Interviewer: A tryptophan, with its broad aromatic ring, sits in the strands of our site on the MoaF C-terminal domain-containing protein from Actinomycetes. The binder is a nanobody, numbered sequentially along its chain.

Target: MQLDVRFFPVTGTHRLSTDLVGLRANFHYGSGNVLEQHYADRTTMIWTGVSGDFAGVRQKESTLRVFETGPAQYFVTWYESGTVATAAHGEIFDGGYPIAVLADFGRLIATAAYTNPREDGGQYFLVDQATIEILDKPHGWPSFPGPRS

Starting binder: DVQLVESGGGLVQAGGSLRVSCAASGRIPKNYIIGWFRQAPGKEREFVAAILLIRLIRYYADSVKGRFTISRDSAKNTVYLQMNSLKPEDTAVYYCAAVRYVNNDTDPFSSDYVYWGQGTQVTVSS

A model of the two together, with the target as the first chain:
């Protein structure tokens, strides 16, 4: 099936980005969970539960994608505990839980959308928001607003 | 500390069903795996099924896939093993166990479990 491209923007793209490589930050979610994220390389993010439901859990996610969407703004995705496969229409992720985050480092906020299994076998679709506490900056980053030193 | 107590074992005919329960004396943190093991007379203890509480990820030994289902009721602080299409070779003492999930290298099949129950006998007659 061919899409009519006149209904979709065909100019410009959000580029894949390495801008977050080296970042370590705490994400303080409205749910009360605090998660540290370390962007180890272009496709790898390691998260650690600092407090809340995930306290003490540390997990490496190898399906990371980071797209630059504006100045200091990124659309970040991974398939939690998933793997990457190649299909006829591009990369697909398998065996995990999709996570999508709009991260705004100009305002130090993030909005995340994801699914989570229910004990009865169904799923929740969830949206949560976080404030961002930067712990280590990527090399070459401009200064961002943060705590007074 | 957390104590694990199994219940629900008994005698059942081949092809029948039985549900065993693992009740914990205190709330088990979400960063734990709860597993079921079994030991038949003269055999080594073997893995049956496990659930990672934080994401409700379920793991099964090949010999029980499609027949056994693990589930959790957090309100009752209990993990269940529903056993369907039972066979005489499923006869064993069933043990509930718990281990802390540290990272995605933690292997629920081969991890050393720290907390263990006393076991419940399941006997499947032909």
């Amino acid at each position: 099936m061919q899409l009519d491209v006149r209904f979709f923007p065909v100019t410009g793209t959000h580029r894949l980005s390495t801008d977050l490589v080296g970042l370590r930050a705490n994400f303080h979610y409205g749910s009360g969970n605090v998660l540290e994220q370390h962007y180890a390389d272009r496709t790898t993010m390691i998260w650690t539960g600092v407090s809340g439901d995930f306290a003490g859990v540390r997990q490496k996610e190898s399906t990371l994608r980071v797209f630059e969407t504006g100045p200091a703004q990124y659309f970040v995705t991974w398939y939690e505990s998933g793997t990457v496969a190649t299909a006829a229409h591009g990369e697909i992720f398998d065996g995990g839980y999709p996570i999508a985050v709009l991260a705004d480092f100009g305002r130090l906020i993030a909005t995340a959308a994801y699914t989570n299994p229910r004990e009865d076998g169904g799923q929740y679709f969830l949206v949560d928001q976080a404030t961002i506490e930067i712990l280590d900056k990527p090399h070459g980053w401009p200064s961002f607003p943060g705590p007074r030193s | 500390d957390v104590q694990l107590v199994e219940s629900g074992g008994g005698l059942v005919q081949a092809g029948g069903s039985l549900r065993v329960s693992c009740a914990a004396s205190g709330r088990i943190p979400k960063n734990y795996i709860i597993g079921w093991f079994r030991q038949a007379p003269g055999k080594e203890r073997e893995f049956v099924a496990a659930i990672l509480l934080i994401r409700l990820i379920r793991y099964y030994a090949d010999s029980v896939k499609g027949r056994f289902t693990i589930s959790r009721d957090s309100a009752k602080n209990t993990v269940y093993l529903q056993m369907n299409s039972l066979k005489p070779e499923d006869t064993a003492v069933y043990y509930c166990a718990a281990v802390r999930y540290v990272n995605n290298d933690t292997d629920p099949f081969s991890s050393d479990y720290v907390y263990w129950g006393q076991g419940t006998q399941v006997t499947v007659s032909s």

Designer: Every structure and binding change here comes from prediction, with nothing measured at the bench. The starting binder has no reliable placement on the target. Each variant is compared with the parent, the best design so far.

Interviewer: Can you tell me whether N104D, in CDR3, damages the interface?

Designer: Yes, predicted binding suffers. The edit adds a negative charge, but neither version docks convincingly, so contacts can't say why.

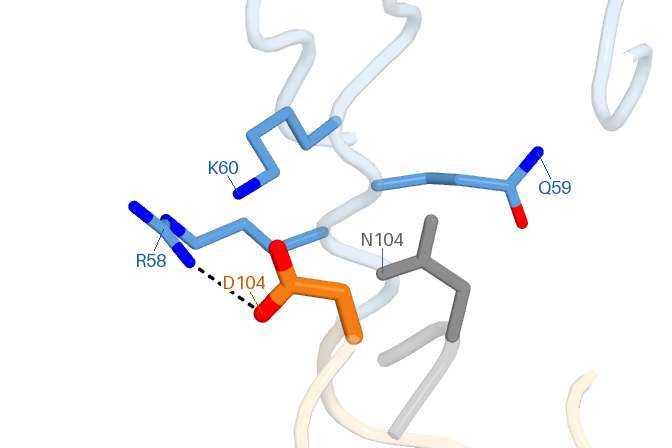
N104D near target Arg58, Gln59 and Lys60, with the old side chain gray, the new one orange and target residues blue. In every panel, a dashed line is a polar contact in that particular model; the text goes by what most predictions agree on, which may be fewer bonds.

Interviewer: Explain what N31Y in CDR1, with I54Y and R55F in CDR2, does.

Designer: It impairs predicted binding. Three aromatic rings arrive together and the placement stays uncertain, so none can be singled out.

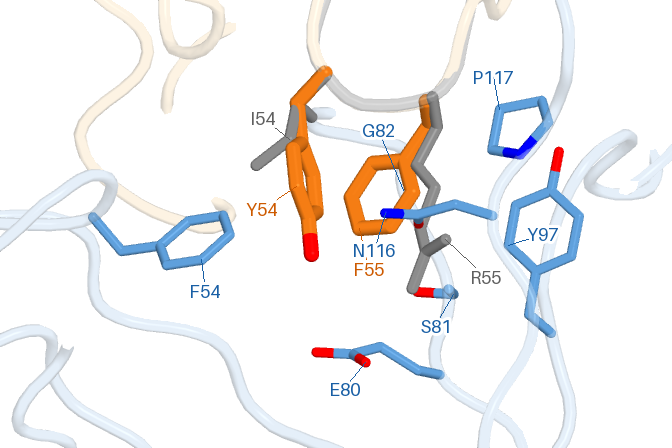
R55F and I54Y near target Phe54, Glu80 and Tyr97, with the old binder laid onto the new pose.

Interviewer: After Y101L in CDR3, how well does it bind?

Designer: Less well than before, by prediction. Leucine lacks tyrosine's ring and hydroxyl, though there is still no dependable pose to interpret.

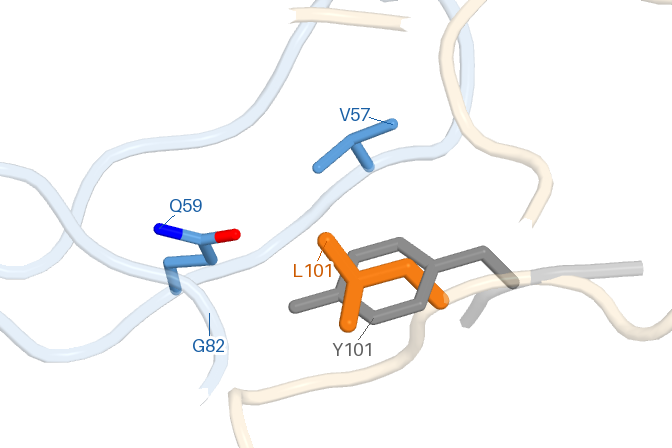
Y101L with target Val57, Gln59 and Gly82.

Interviewer: Does N103S, also in CDR3, hurt?

Designer: No, it is predicted to benefit binding, and this variant becomes the parent. A credible pose appears, with Ser103 grazing target Arg58 and Gln59. So light a contact suggests the smaller residue helps by letting the loop settle.

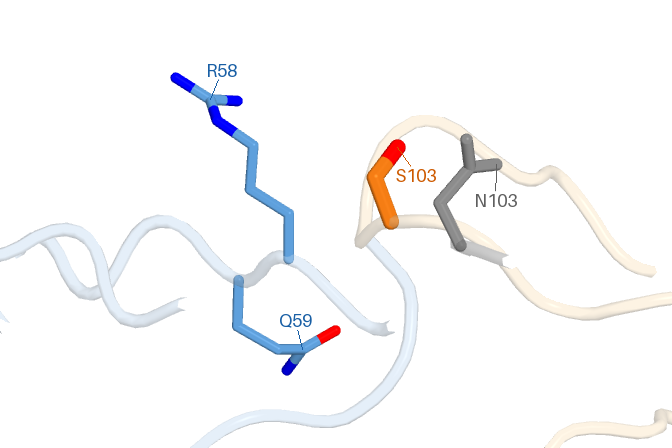
N103S beside target Arg58 and Gln59.

Interviewer: What do I54M and N104Q do together?

Designer: They enhance predicted binding, and both stay. Binder Ile54 packed only against target Phe54; the longer, flexible methionine also reaches Trp47 and Val57. Gln104 keeps a hydrogen bond to the target's Lys60 backbone but gives up asparagine's contacts with Gln59 and Val84. Binder Arg58 also loses its salt bridge to target Asp94. Broader hydrophobic packing may outweigh those losses, but neither edit is tested alone.

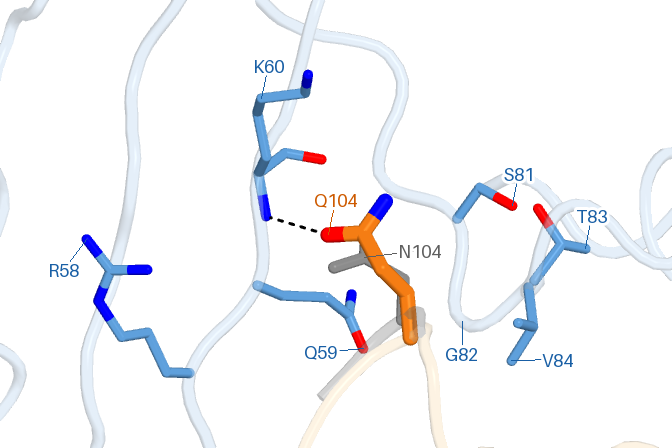
N104Q with target Gln59, Lys60 and Val84.

Interviewer: How does it bind after K30T in CDR1?

Designer: It is expected to do about as well, and the parent stands. Lysine's packing and salt bridge with target Asp53 give way to a hydrogen bond to that residue's backbone, apparently an even trade.

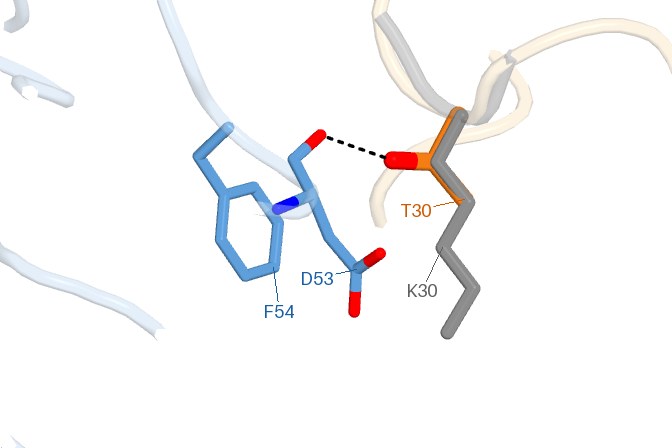
K30T beside target Asp53 and Phe54.

Interviewer: Do L56D and Y59L in CDR2, plus Y101L, damage the interface?

Designer: Yes, predicted binding suffers badly, and the pose becomes unreliable. Binder Leu56 lay against target Pro117 and Glu119, where aspartate could be repelled. Binder Tyr101 packed against target Val57 and hydrogen-bonded to Gln59, while Tyr59 only brushed Gly82. The blame can't be divided.

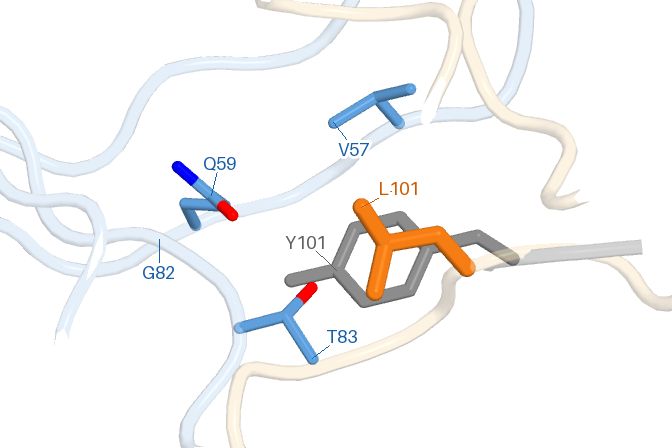
Y101L with target Val57, Gln59, Gly82 and Thr83.

Interviewer: Explain the effect of F109M in CDR3.

Designer: It leaves predicted binding about unchanged. Phenylalanine rested on target His89; methionine finds no lasting contact, and the pose shifts.

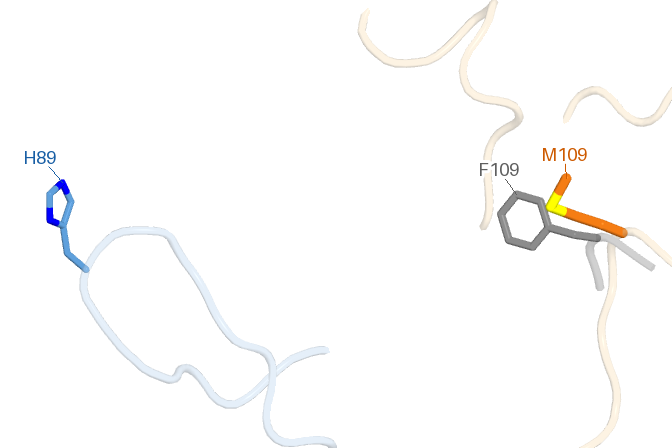
F109M with target His89.

Interviewer: And after F109Y?

Designer: It is expected to bind much as before. Tyrosine also lets go of target His89, suggesting that contact contributes little. Phenylalanine stays in the parent.

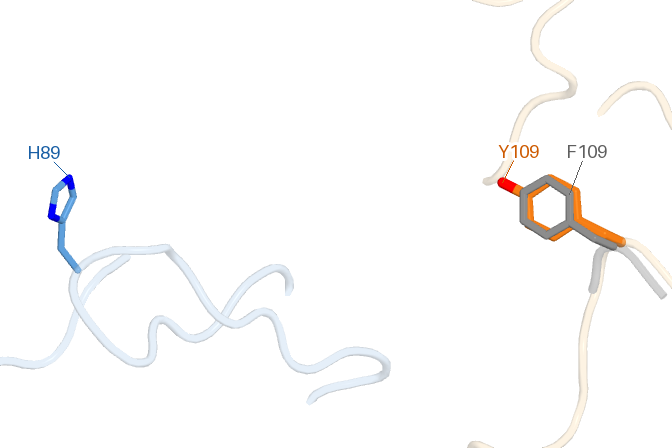
F109Y with target His89.

Interviewer: Is D105S, in CDR3, harmful?

Designer: Yes, modelled binding suffers. Neither residue steadily touches the target, yet binder Met54 loses target Trp47. The effect seems indirect, perhaps through the loop's shape.

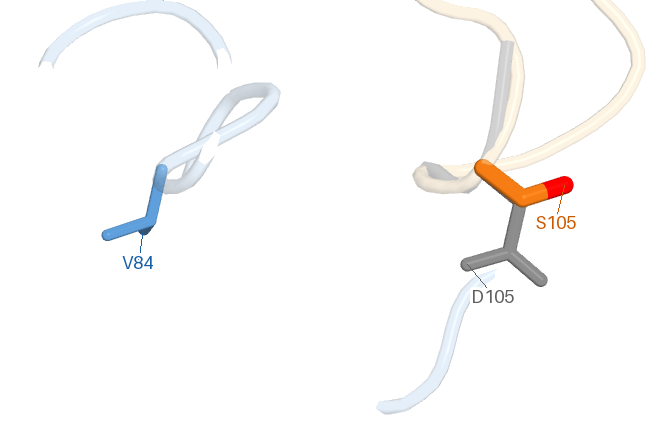
D105S with target Val84.

Interviewer: What does F109V do?

Designer: Predicted binding is about unchanged, so it isn't kept. Valine maintains the packing with target His89, and binder Ile57 gains target Phe93. Position 109 looks tolerant.

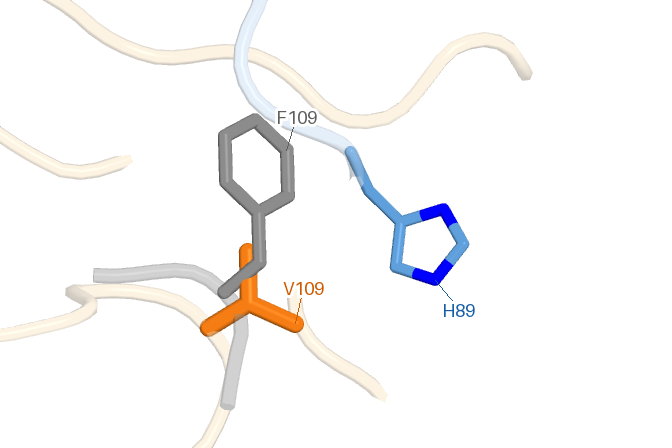
F109V with target His89.

Interviewer: How well does it bind after Y101W and D107N, both in CDR3?

Designer: Far less well, by prediction. Tryptophan keeps tyrosine's contacts with target Val57 and Gln59, but Asn107 loses aspartate's packing against Thr86. Farther off, binder Met54 leaves target Trp47, and binder Arg55 loses its hydrogen bond to Asn116. Either added bulk or lost charge might unsettle CDR2.

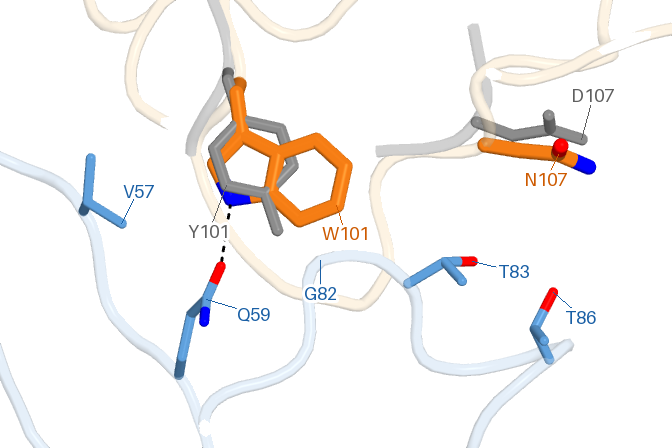
Y101W and D107N with target Val57, Gln59 and Thr86.

Interviewer: Does N31L damage the interface?

Designer: Yes, predicted binding falls sharply. Asparagine hydrogen-bonded to the target's Ala55 backbone. Leucine instead packs against Phe54 and Val57, seemingly crowding out binder Met54, which loses Val57 and Trp47. Binder Arg55 swaps its backbone hydrogen bond with target Tyr97 for a side-chain one. Binder Tyr59 gains target Phe93, but binder Asp62 comes near the like-charged target Glu91.

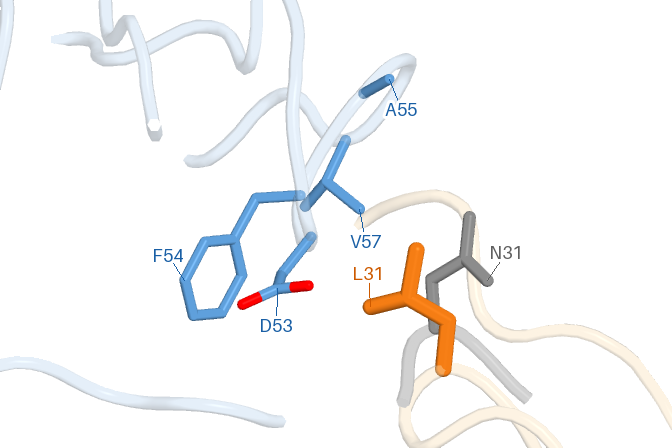
N31L with target Asp53, Phe54, Ala55 and Val57.

Interviewer: Explain what I57R does in CDR2.

Designer: It enhances predicted binding and is carried forward. Isoleucine packed against target Gly82; arginine only skims Ser81 and Tyr97, and the pose shifts. Those contacts don't explain the gain.

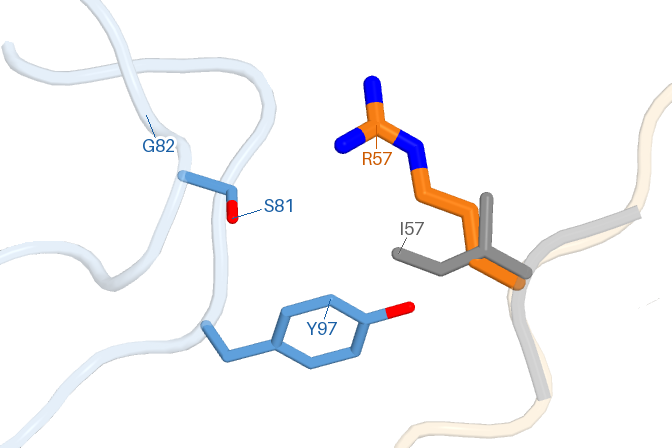
I57R with target Ser81, Gly82 and Tyr97.

Interviewer: And after L53G, Y59W and F109Y together?

Designer: It is predicted to bind better than before, and all three stay. None of these positions holds a steady target contact before or after, but binder Leu56 gains packing against target Arg118. CDR2 may settle differently, though no single edit earns the credit.

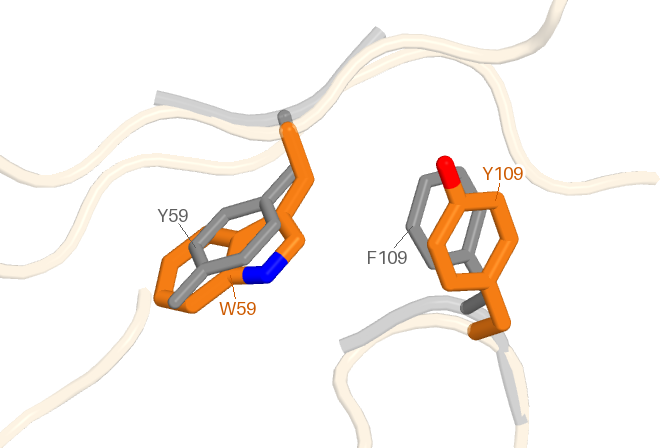
F109Y and Y59W, with no target residue close enough to draw.

Interviewer: Which design is best overall?

Designer: That last variant, carrying L53G, I54M, I57R, Y59W, N103S, N104Q and F109Y. It is predicted to bind far better than the start, with moderate confidence in the interface.

Final binder: DVQLVESGGGLVQAGGSLRVSCAASGRIPKNYIIGWFRQAPGKEREFVAAILGMRLRRWYADSVKGRFTISRDSAKNTVYLQMNSLKPEDTAVYYCAAVRYVSQDTDPYSSDYVYWGQGTQVTVSS

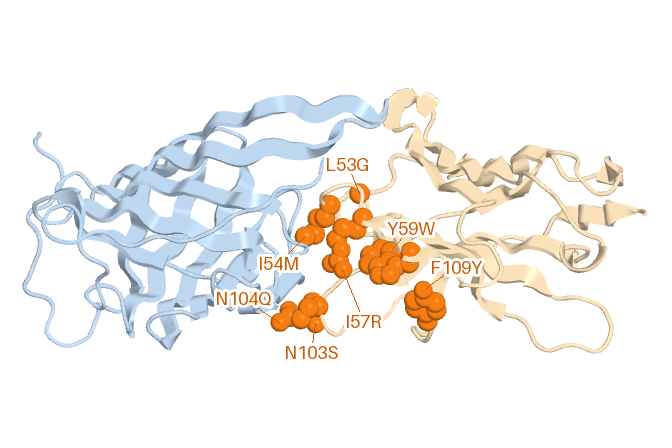
The final complex, with the target pale blue, the binder pale orange and side chains that differ from the start as orange spheres.

Interviewer: So what does this target want?

Designer: The predictions favor a flexible hydrophobic residue at binder position 54, covering target Trp47, Phe54 and Val57. Binder Arg55 forms a salt bridge with target Glu80, packs against Tyr97 and Tyr114, and hydrogen-bonds to Asn116. Hydrophobic Leu56 lies along target Pro117 to Glu119, and the binder's framework Arg72 and Ser74 engage that glutamate, despite its own Asp73 nearby.

In CDR3, they favor a small residue at 103, Tyr101 against target Val57 and Gln59, Val102 pairing backbones with target Arg58, and polar Gln104 bonding to the Lys60 backbone. CDR1 offers polar partners: Asn31 for the target's Ala55 backbone, and lysine or threonine at 30 for Asp53.

They disfavor leucine at binder position 31 or 101, serine at 105, and edits that pull Met54 off the target's tryptophan.